The target was a response regulator transcription factor from Chloroflexota, or possibly one domain of it: MPATILIVEDHDVVRKSLREWLGAVFPSFDLVEAATGEEAVTLARERPLRAVVMDIGLPQMSGIEATRRIKQAAPATEVVILTIHEGAAYRADATAAGASAYVPKRKMRALLVPTLTALLRTQEESCAAA

The starting binder was a nanobody (VHH): QVQLQESGGGLVQAGGSLRLSCAASGTIFSINFMGWYRQAPGKEREFVATIIRNGYTYYADSVKGRFTISRDNAKNTVYLQMNSLKPEDTAVYYCAVYRTGPRTFFITDEYWGQGTQVTVSS

Structure prediction before any mutation:
């Protein structure tokens, strides 16, 4: 069964573009979408997620709160925050919620894929060493 | 607080090779990502290749199989070996490095070189 990457973004065009891009880079992964933090938390509880790309600015539930709930329900799931916000307070909140990485959207083309790849390999290496 | 020193650009015929180097100095702890970008005249700067401290590499589709990125962690130097060069590879090539936290991938700072010209003649 292919592992799953969840993309959480409320903007339809942005979310579709991310899915197309990440699908091309990670063709062995199942790509799933959510438009809200509530949907993301529900999906994390219903099925194993290897990683989540999480926007902060979601309607109703913020991506920070969604991250916290996902990490409580599925601690092994890696969460990468992808956001326009670059302030230290946002990064501190993301850290406290259990995020694995924080990537500003303006750096997305250069840094999102290497970040995901590093996290996916790190968990694989930990498994192998056991 | 990080200074980047690039070298290796120049003029080469199509099918040829060049090797770019970029040495990082200054407050270089926690530099996790090092990479290369390029900008052709009148075009947006585009990603070329990235290498992570643990050795993992990632390439733009346009250069995959022809370019190889590597790093020497002891020298904090990143290299770009460019083989089978094409006229469309002509651009100013920029080195970039990114600081992260020690155990996370929270990007805190980015630093850029001045660029080096690569010209591939047909």
């Amino acid at each position: 069964m292919p592992a799953t990457i969840l993309i959480v973004e409320d903007h339809d065009v942005v979310r579709k573009s991310l899915r197309e891009w990440l699908g091309a880079v990670f063709p062995s992964f199942d790509l799933v979408e959510a438009a809200t933090g509530e949907e993301a938390v529900t999906l994390a509880r219903e099925r194993p997620l290897r990683a989540v790309v999480m926007d902060i600015g979601l309607p109703q539930m913020s991506g920070i709160e969604a991250t916290r709930r996902i990490k409580q329900a599925a601690p092994a799931t890696e969460v990468v925050i992808l956001t326009i916000h670059e302030g230290a307070a946002y990064r501190a909140d993301a850290t406290a919620a259990g995020a694995s990485a924080y990537v500003p959207k303006r750096k997305m083309r250069a840094l999102l894929v290497p970040t995901l790849t590093a996290l996916l390999r790190t968990q694989e290496e930990s498994c192998a060493a056991a | 607080q990080v200074q980047l020193q690039e070298s290796g650009g120049g003029l080469v015929q199509a099918g040829g090779s060049l090797r770019l180097s970029c040495a990082a100095s200054g407050t270089i702890f926690s530099i996790n990502f090092m990479g290369w970008y390029r900008q052709a005249p009148g075009k947006e700067r585009e990603f070329v290749a990235t290498i992570i401290r643990n050795g993992y590499t990632y390439y733009a589709d346009s250069v995959k199989g022809r370019f190889t990125i590597s790093r020497d962690n002891a020298k904090n130097t990143v290299y770009l070996q460019m083989n089978s060069l094409k006229p469309e590879d002509t651009a100013v090539y920029y080195c970039a490095v990114y600081r992260t936290g020690p155990r996370t991938f929270f990007i805190t700072d980015e630093y850029w070189g001045q660029g080096t010209q690569v010209t591939v003649s047909s």

The site was largely helical, with a stretch of strand and loop at target residues A99 to P104. The binder's CDR3 lay against that stretch and reached the positively charged R106 and K107. Its CDR1, CDR2 and framework side chains covered a mostly nonpolar helical surface running from target A110 to R121. Residues are numbered sequentially along each chain, not by an antibody numbering scheme.

All structures and binding outcomes here came from computational prediction, and none was measured in an assay. Each candidate was made from, and compared with, the best design up to that point, called the parent sequence.

## Candidate 1: positions 56 and 106

The edits were Y to H at position 56 and F to T at position 106. In CDR2, Y56 had rested on target T117 and R121. In CDR3, F106 had covered target R91, A94 and A99 to Y102. Together the edits were expected to lower affinity for the target, and the parent sequence was kept.

H56 formed a hydrogen bond to target R121 but left T117. T106 bonded to the backbone of target Y102 but packed only against R91 and Y102, and the binder's F105 lost target A101. The new hydrogen bonds probably did not repay the lost nonpolar contact, though the cost could not be assigned to either edit.

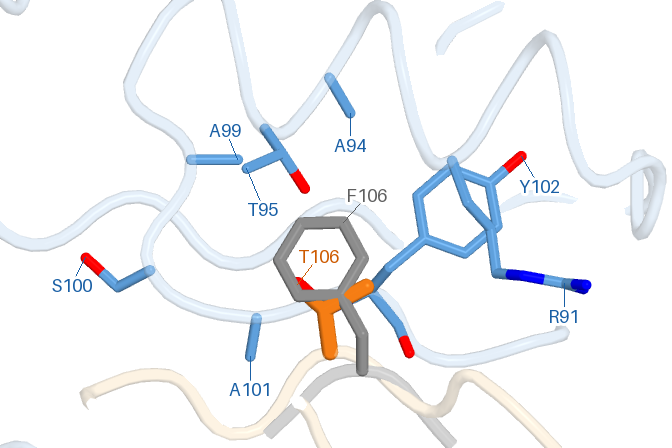
F to T at position 106 near target R91, A94, T95 and A99 to Y102, with the old side chain gray, the new one orange and target residues blue. Throughout, dashed lines are the polar contacts of just the one model drawn; some don't hold up in repeat predictions, and the text doesn't count them.

## Candidate 2: positions 33 and 106

The edits were F to Y at position 33 and F to I at position 106. In CDR1, F33 had touched target L111, P114 and T115, while F106 had lain on the patch around target R91 and Y102. Against the target, the pair made for a better predicted binder, which became the parent sequence.

Y33 stayed on target L111 and used its hydroxyl to bond with T115. I106 packed against target R91, T95, A101 and Y102. Beside it, the binder's I107 left target L111 and gained a backbone hydrogen bond to R91. Either the added polar anchor or the refitted, still hydrophobic loop could have explained the gain.

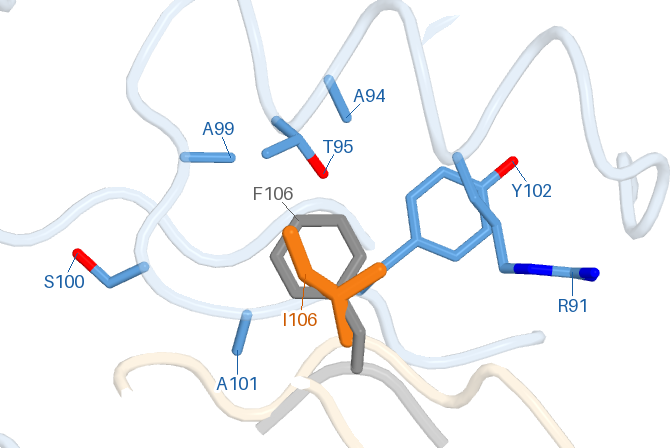
F to I at position 106, with target R91, A94, T95 and A99 to Y102.

## Candidate 3: position 28

The edit was I to T at position 28, a CDR1 residue with no stable contact to the target. Predicted affinity after the edit was essentially unchanged, and the parent sequence stood.

T28 made no lasting contact either, which probably explained why a more polar side chain mattered so little.

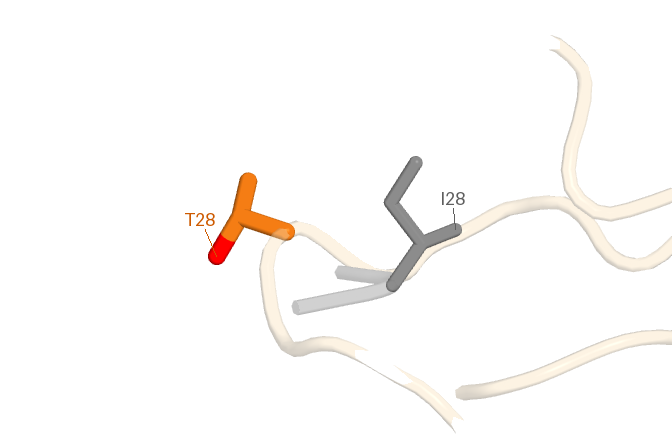
I to T at position 28, with the old binder laid onto the new pose and no target residue near enough to draw.

## Candidate 4: position 101

The edit was G to E at position 101 in CDR3, where the glycine had no persistent contact with the target. For this variant, predicted binding improved, and the edit was carried forward.

E101 lay against target T95 and formed a hydrogen bond with it. The binder's T50 also exchanged its contact with target P114 for a bond to the backbone of A110. The gain may have come from reaching T95, or from steadying the loop by replacing a flexible glycine.

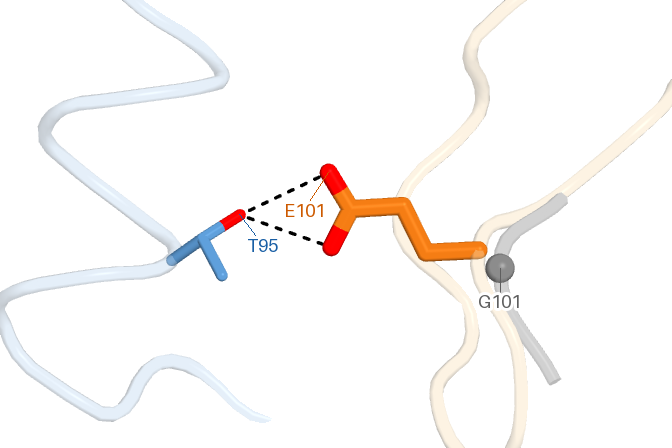
G to E at position 101, with target T95.

## Candidate 5: positions 50, 52 and 58

The edits, all in CDR2, were T to F at position 50, I to T at position 52 and Y to D at position 58. T50 had bonded to the backbone of target A110, I52 had grazed P114 and A118, and Y58 had rested on V113 and P114. With these edits, modelled binding suffered, and the parent sequence was retained.

F50 packed against target A110 and L111, while the binder's Y37 lost A110. T52 touched target P114, and D58 remained on V113 and P114. A charged aspartate in place of a ring on that nonpolar surface was a plausible cost, but it was not tested alone.

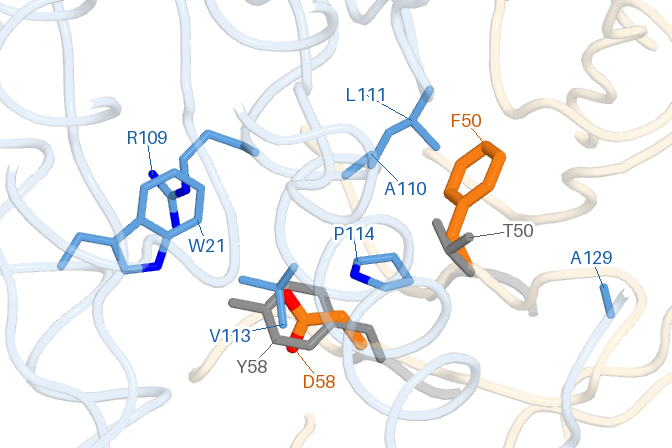
Y to D at position 58 and T to F at position 50, with target residues including W21, A110, L111, V113 and P114.

## Candidate 6: positions 28 and 30

The edits were I to T at position 28 and S to N at position 30. Neither CDR1 residue had held a contact with the target. Applied to the parent sequence, the pair favored predicted binding, and both edits were adopted.

T28 and N30 also stayed clear of the target. The binder's Y56 gained packing against target R121, but the contacts offered no direct explanation. Because T28 alone had been neutral in an earlier parent sequence, N30 or the combination may have acted through loop shape.

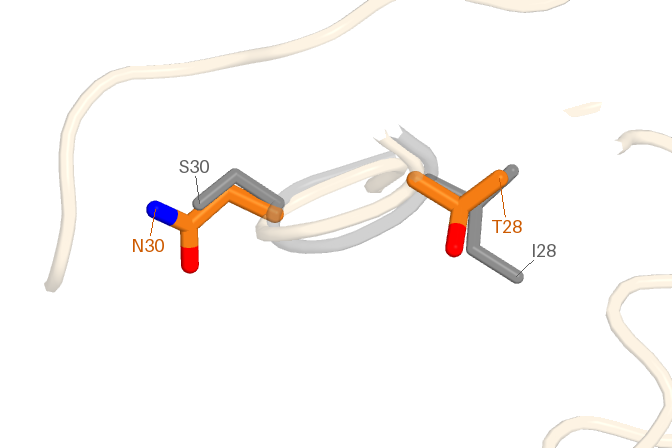
I to T at position 28 and S to N at position 30, with no target residue close enough to draw.

## Candidate 7: positions 56, 98 and 101

The edits were Y to I at position 56, Y to E at position 98 and E to L at position 101. Y56 had covered target T117, A118 and R121, with a hydrogen bond to R121. In CDR3, Y98 had lain on target K107 and L111, and E101 had bonded to T95. The three edits were expected to raise affinity, and this candidate became the parent sequence.

I56 packed along target P114, T117, A118 and R121. E98 formed a salt bridge with target K107 while still touching L111, and L101 only brushed T95. Elsewhere, hydrogen bonds appeared from binder Y37 to target K107, from binder Y58 to target W21, and between the backbones of binder I107 and target Y102. Charge pairing and a closer fit to the helix were both plausible causes, and the bond to T95 appeared dispensable in this setting.

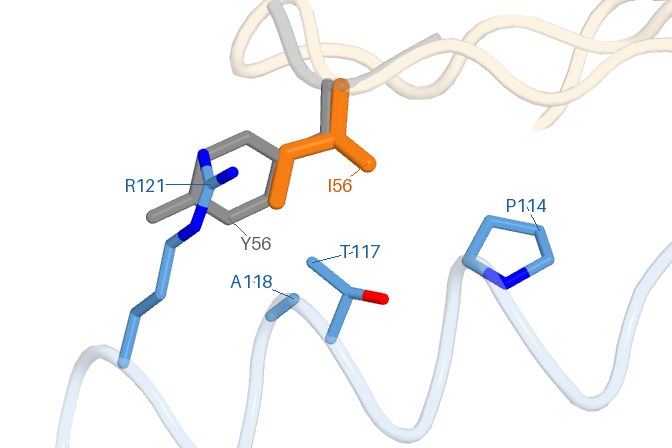
Y to I at position 56, with target P114, T117, A118 and R121.

## Candidate 8: position 108

The edit was T to V at position 108, a CDR3 residue that had only skimmed target R91. It made for an essentially unchanged predicted binder and was not carried forward.

V108, similar in shape to threonine, touched R91 just as lightly. The bond from binder Y37 to target K107 disappeared without evident cost, suggesting that it contributed little by itself.

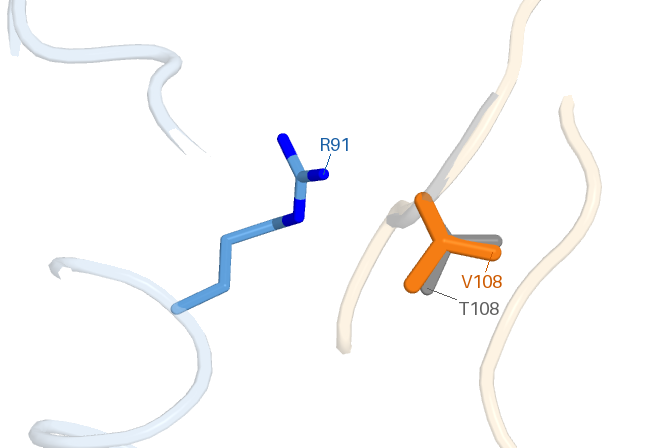
T to V at position 108, with target R91.

## Candidate 9: positions 33 and 101

The edits were Y to R at position 33 and L to M at position 101. Y33 had packed against target L111 and bonded to T115, while L101 had grazed T95. Predicted affinity after these edits was greatly reduced, so the parent sequence stayed.

R33 and M101 kept the same partners, but the binder's Y37, F47 and Y58 lost their links to target K107, R109 and W21, respectively. Leucine to methionine was the milder edit, so the likelier cause was a positive charge placed against nonpolar L111, on a target face already rich in positive residues.

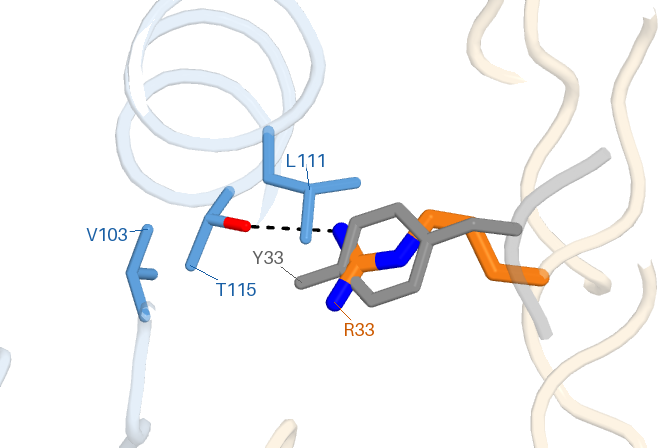
Y to R at position 33, with target V103, L111 and T115.

## Candidate 10: position 50

The edit was T to Y at position 50, where the threonine had been resting on target P114. For this variant, predicted binding persisted about unchanged, and the parent sequence was kept.

Y50 packed against target A110 and L111, and binder I52 settled onto P114. Meanwhile, binder Y37 lost target A110, and binder Y58 lost its bond to W21. There was apparently room for a ring, but its gains seemed to be offset by its neighbors' losses.

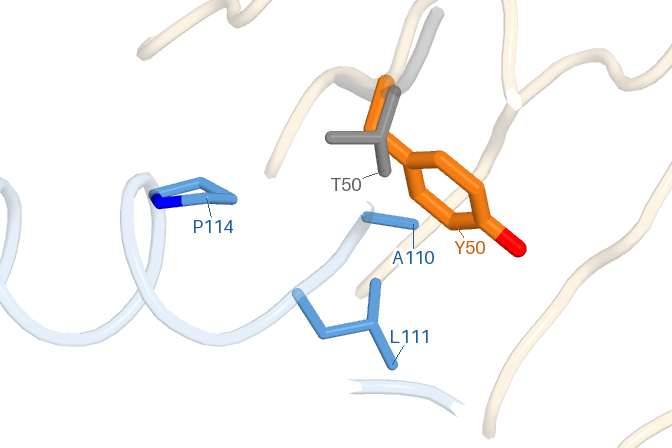
T to Y at position 50, with target A110, L111 and P114.

## Candidate 11: positions 98, 105 and 106

The edits were E to Q at position 98, F to S at position 105 and I to T at position 106. E98 had paired with target K107. F105 had packed against target A101, T115, A118 and L119, with backbone bonds to S100 and Y102, and I106 had covered R91, T95, A101 and Y102. Modelled binding suffered severely, and the edits were dropped.

No reliable pose emerged, so new contacts could not be described. Removing a charge and two hydrophobic side chains at once probably left CDR3 with too little to hold it in place.

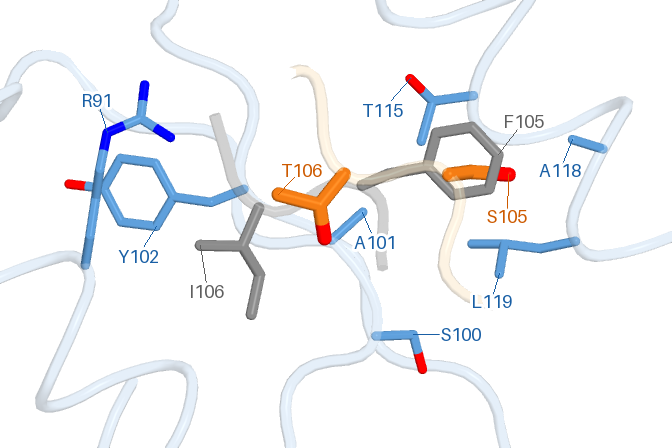
F to S at position 105 and I to T at position 106, with target R91, S100 to Y102, T115, A118 and L119.

## Candidate 12: positions 50, 52 and 98

The edits were T to W at position 50, I to V at position 52 and E to L at position 98. T50 had touched target P114, I52 had brushed P114 and A118, and E98 had formed the salt bridge with K107. Applied to the parent sequence, they strongly disfavored predicted binding and were not kept.

W50 lay on target A110 and L111, and V52 remained marginal. L98 kept target L111 but could not pair with K107. Binder Y37 lost target K107 and A110, and binder F47 lost R109. Since tyrosine had been tolerated at position 50, the missing salt bridge was a likely cause, although the larger tryptophan may also have crowded the framework.

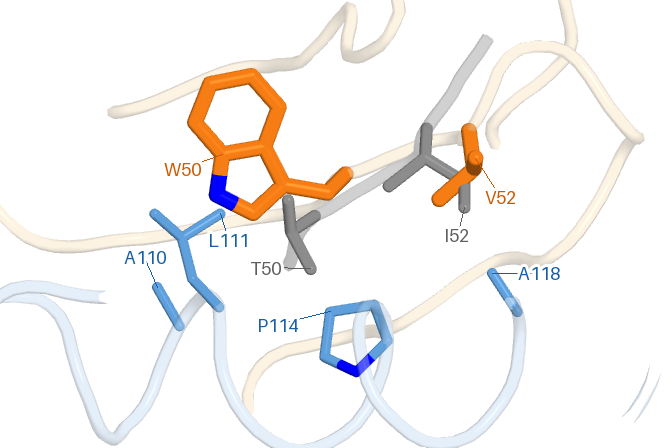
T to W at position 50 and I to V at position 52, with target A110, L111, P114 and A118.

## Candidate 13: positions 33, 96 and 105

The edits were Y to N at position 33, A to P at position 96 and F to H at position 105. Y33 had engaged target L111 and T115, and A96, at the base of CDR3, had grazed K107. F105 had bridged the target's strand and helix. The edits were expected to lower affinity sharply, and the parent sequence stood.

N33 scarcely reached target L111 and lost the bond to T115, while P96 made no stable contact. H105 lost target A118 and the backbone bond to Y102, as did binder I107 its own bond to Y102. Smaller, more polar side chains probably filled these sites poorly, and proline may have distorted the base of the loop.

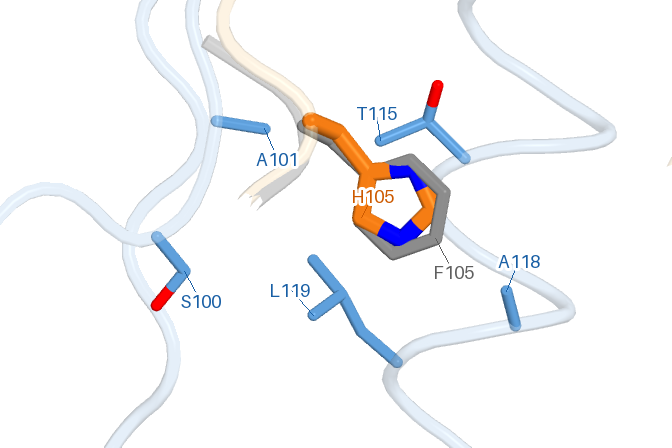
F to H at position 105, with target S100, A101, T115, A118 and L119.

## Candidate 14: position 105

The edit was F to Y at position 105, whose ring had sat among target A101, T115, A118 and L119. Against the target, it made for a comparable predicted binder, and the parent sequence was retained.

Y105 preserved that packing and the backbone bonds to target S100 and Y102. The shared ring appeared to do the work, with the hydroxyl finding no target partner.

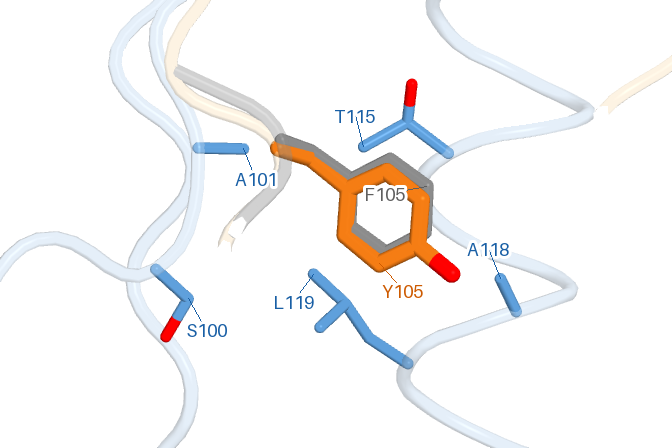
F to Y at position 105, with target S100, A101, T115, A118 and L119.

## Candidate 15: positions 33, 56 and 98

The edits were Y to F at position 33, I to Y at position 56 and E to Y at position 98, each restoring the starting residue. Y33 had bonded to target T115, I56 had spanned P114 to R121, and E98 had paired with K107. Predicted affinity after these edits was greatly reduced, and they were discarded.

F33 kept only target L111, and Y56 only P114 and T117. Y98 lay on target K107 and L111 without a salt bridge. The result supported the value of Y33, I56 and E98 as a group, without showing which mattered most.

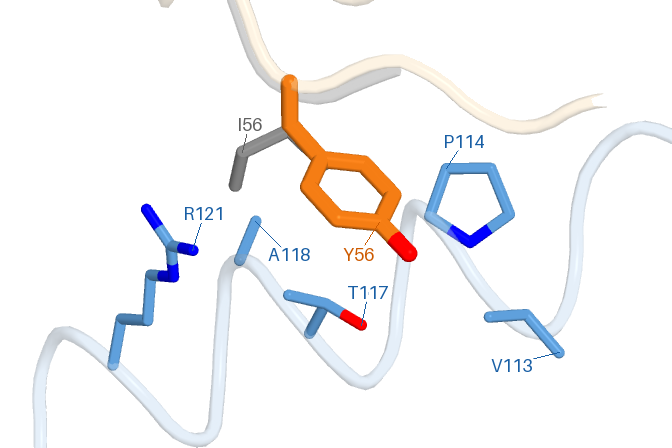
I to Y at position 56, with target V113, P114, T117, A118 and R121.

## The resulting design

The best design overall was candidate 7: QVQLQESGGGLVQAGGSLRLSCAASGTTFNINYMGWYRQAPGKEREFVATIIRNGITYYADSVKGRFTISRDNAKNTVYLQMNSLKPEDTAVYYCAVERTLPRTFIITDEYWGQGTQVTVSS

It differed from the start in having T28, N30, Y33, I56, E98, L101 and I106. It was predicted to bind far better, and its interface was modelled with confidence.

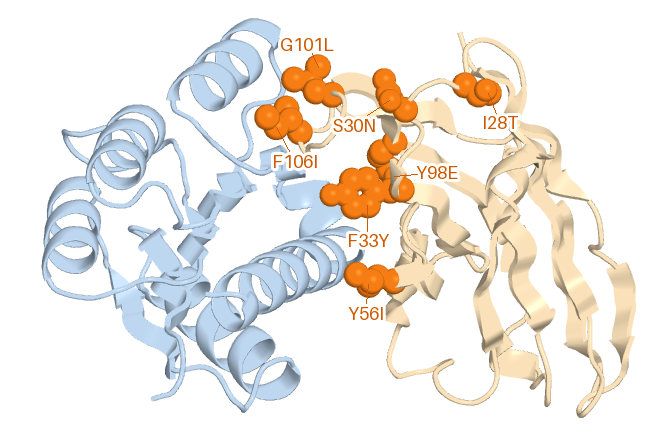
The whole final complex, with the target pale blue, the binder pale orange and side chains that differ from the start as orange spheres.

The predictions favored a CDR3 held by backbone hydrogen bonds to target S100 and Y102, with phenylalanine or tyrosine at position 105 and hydrophobic isoleucine at 106. They also favored negative charge, from binder E98 and E110, opposite target R106 and K107. Along the helical surface, they favored tyrosine at 33 for target L111 and T115, isoleucine at 56 for P114 to R121, and tyrosine at 58 for W21, V113 and P114. Framework Y37 and F47 completed the cover around target A110.

Single edits at binder positions 28, 50 and 108 made little predicted difference, while position 101 did better with glutamate than glycine and later accommodated leucine. The combinations to avoid, by these predictions, put arginine or asparagine at 33, aspartate at 58, an uncharged residue in place of E98, or smaller polar residues at 105 and 106. Each of those edits was tested only alongside others, so its individual cost remained an inference.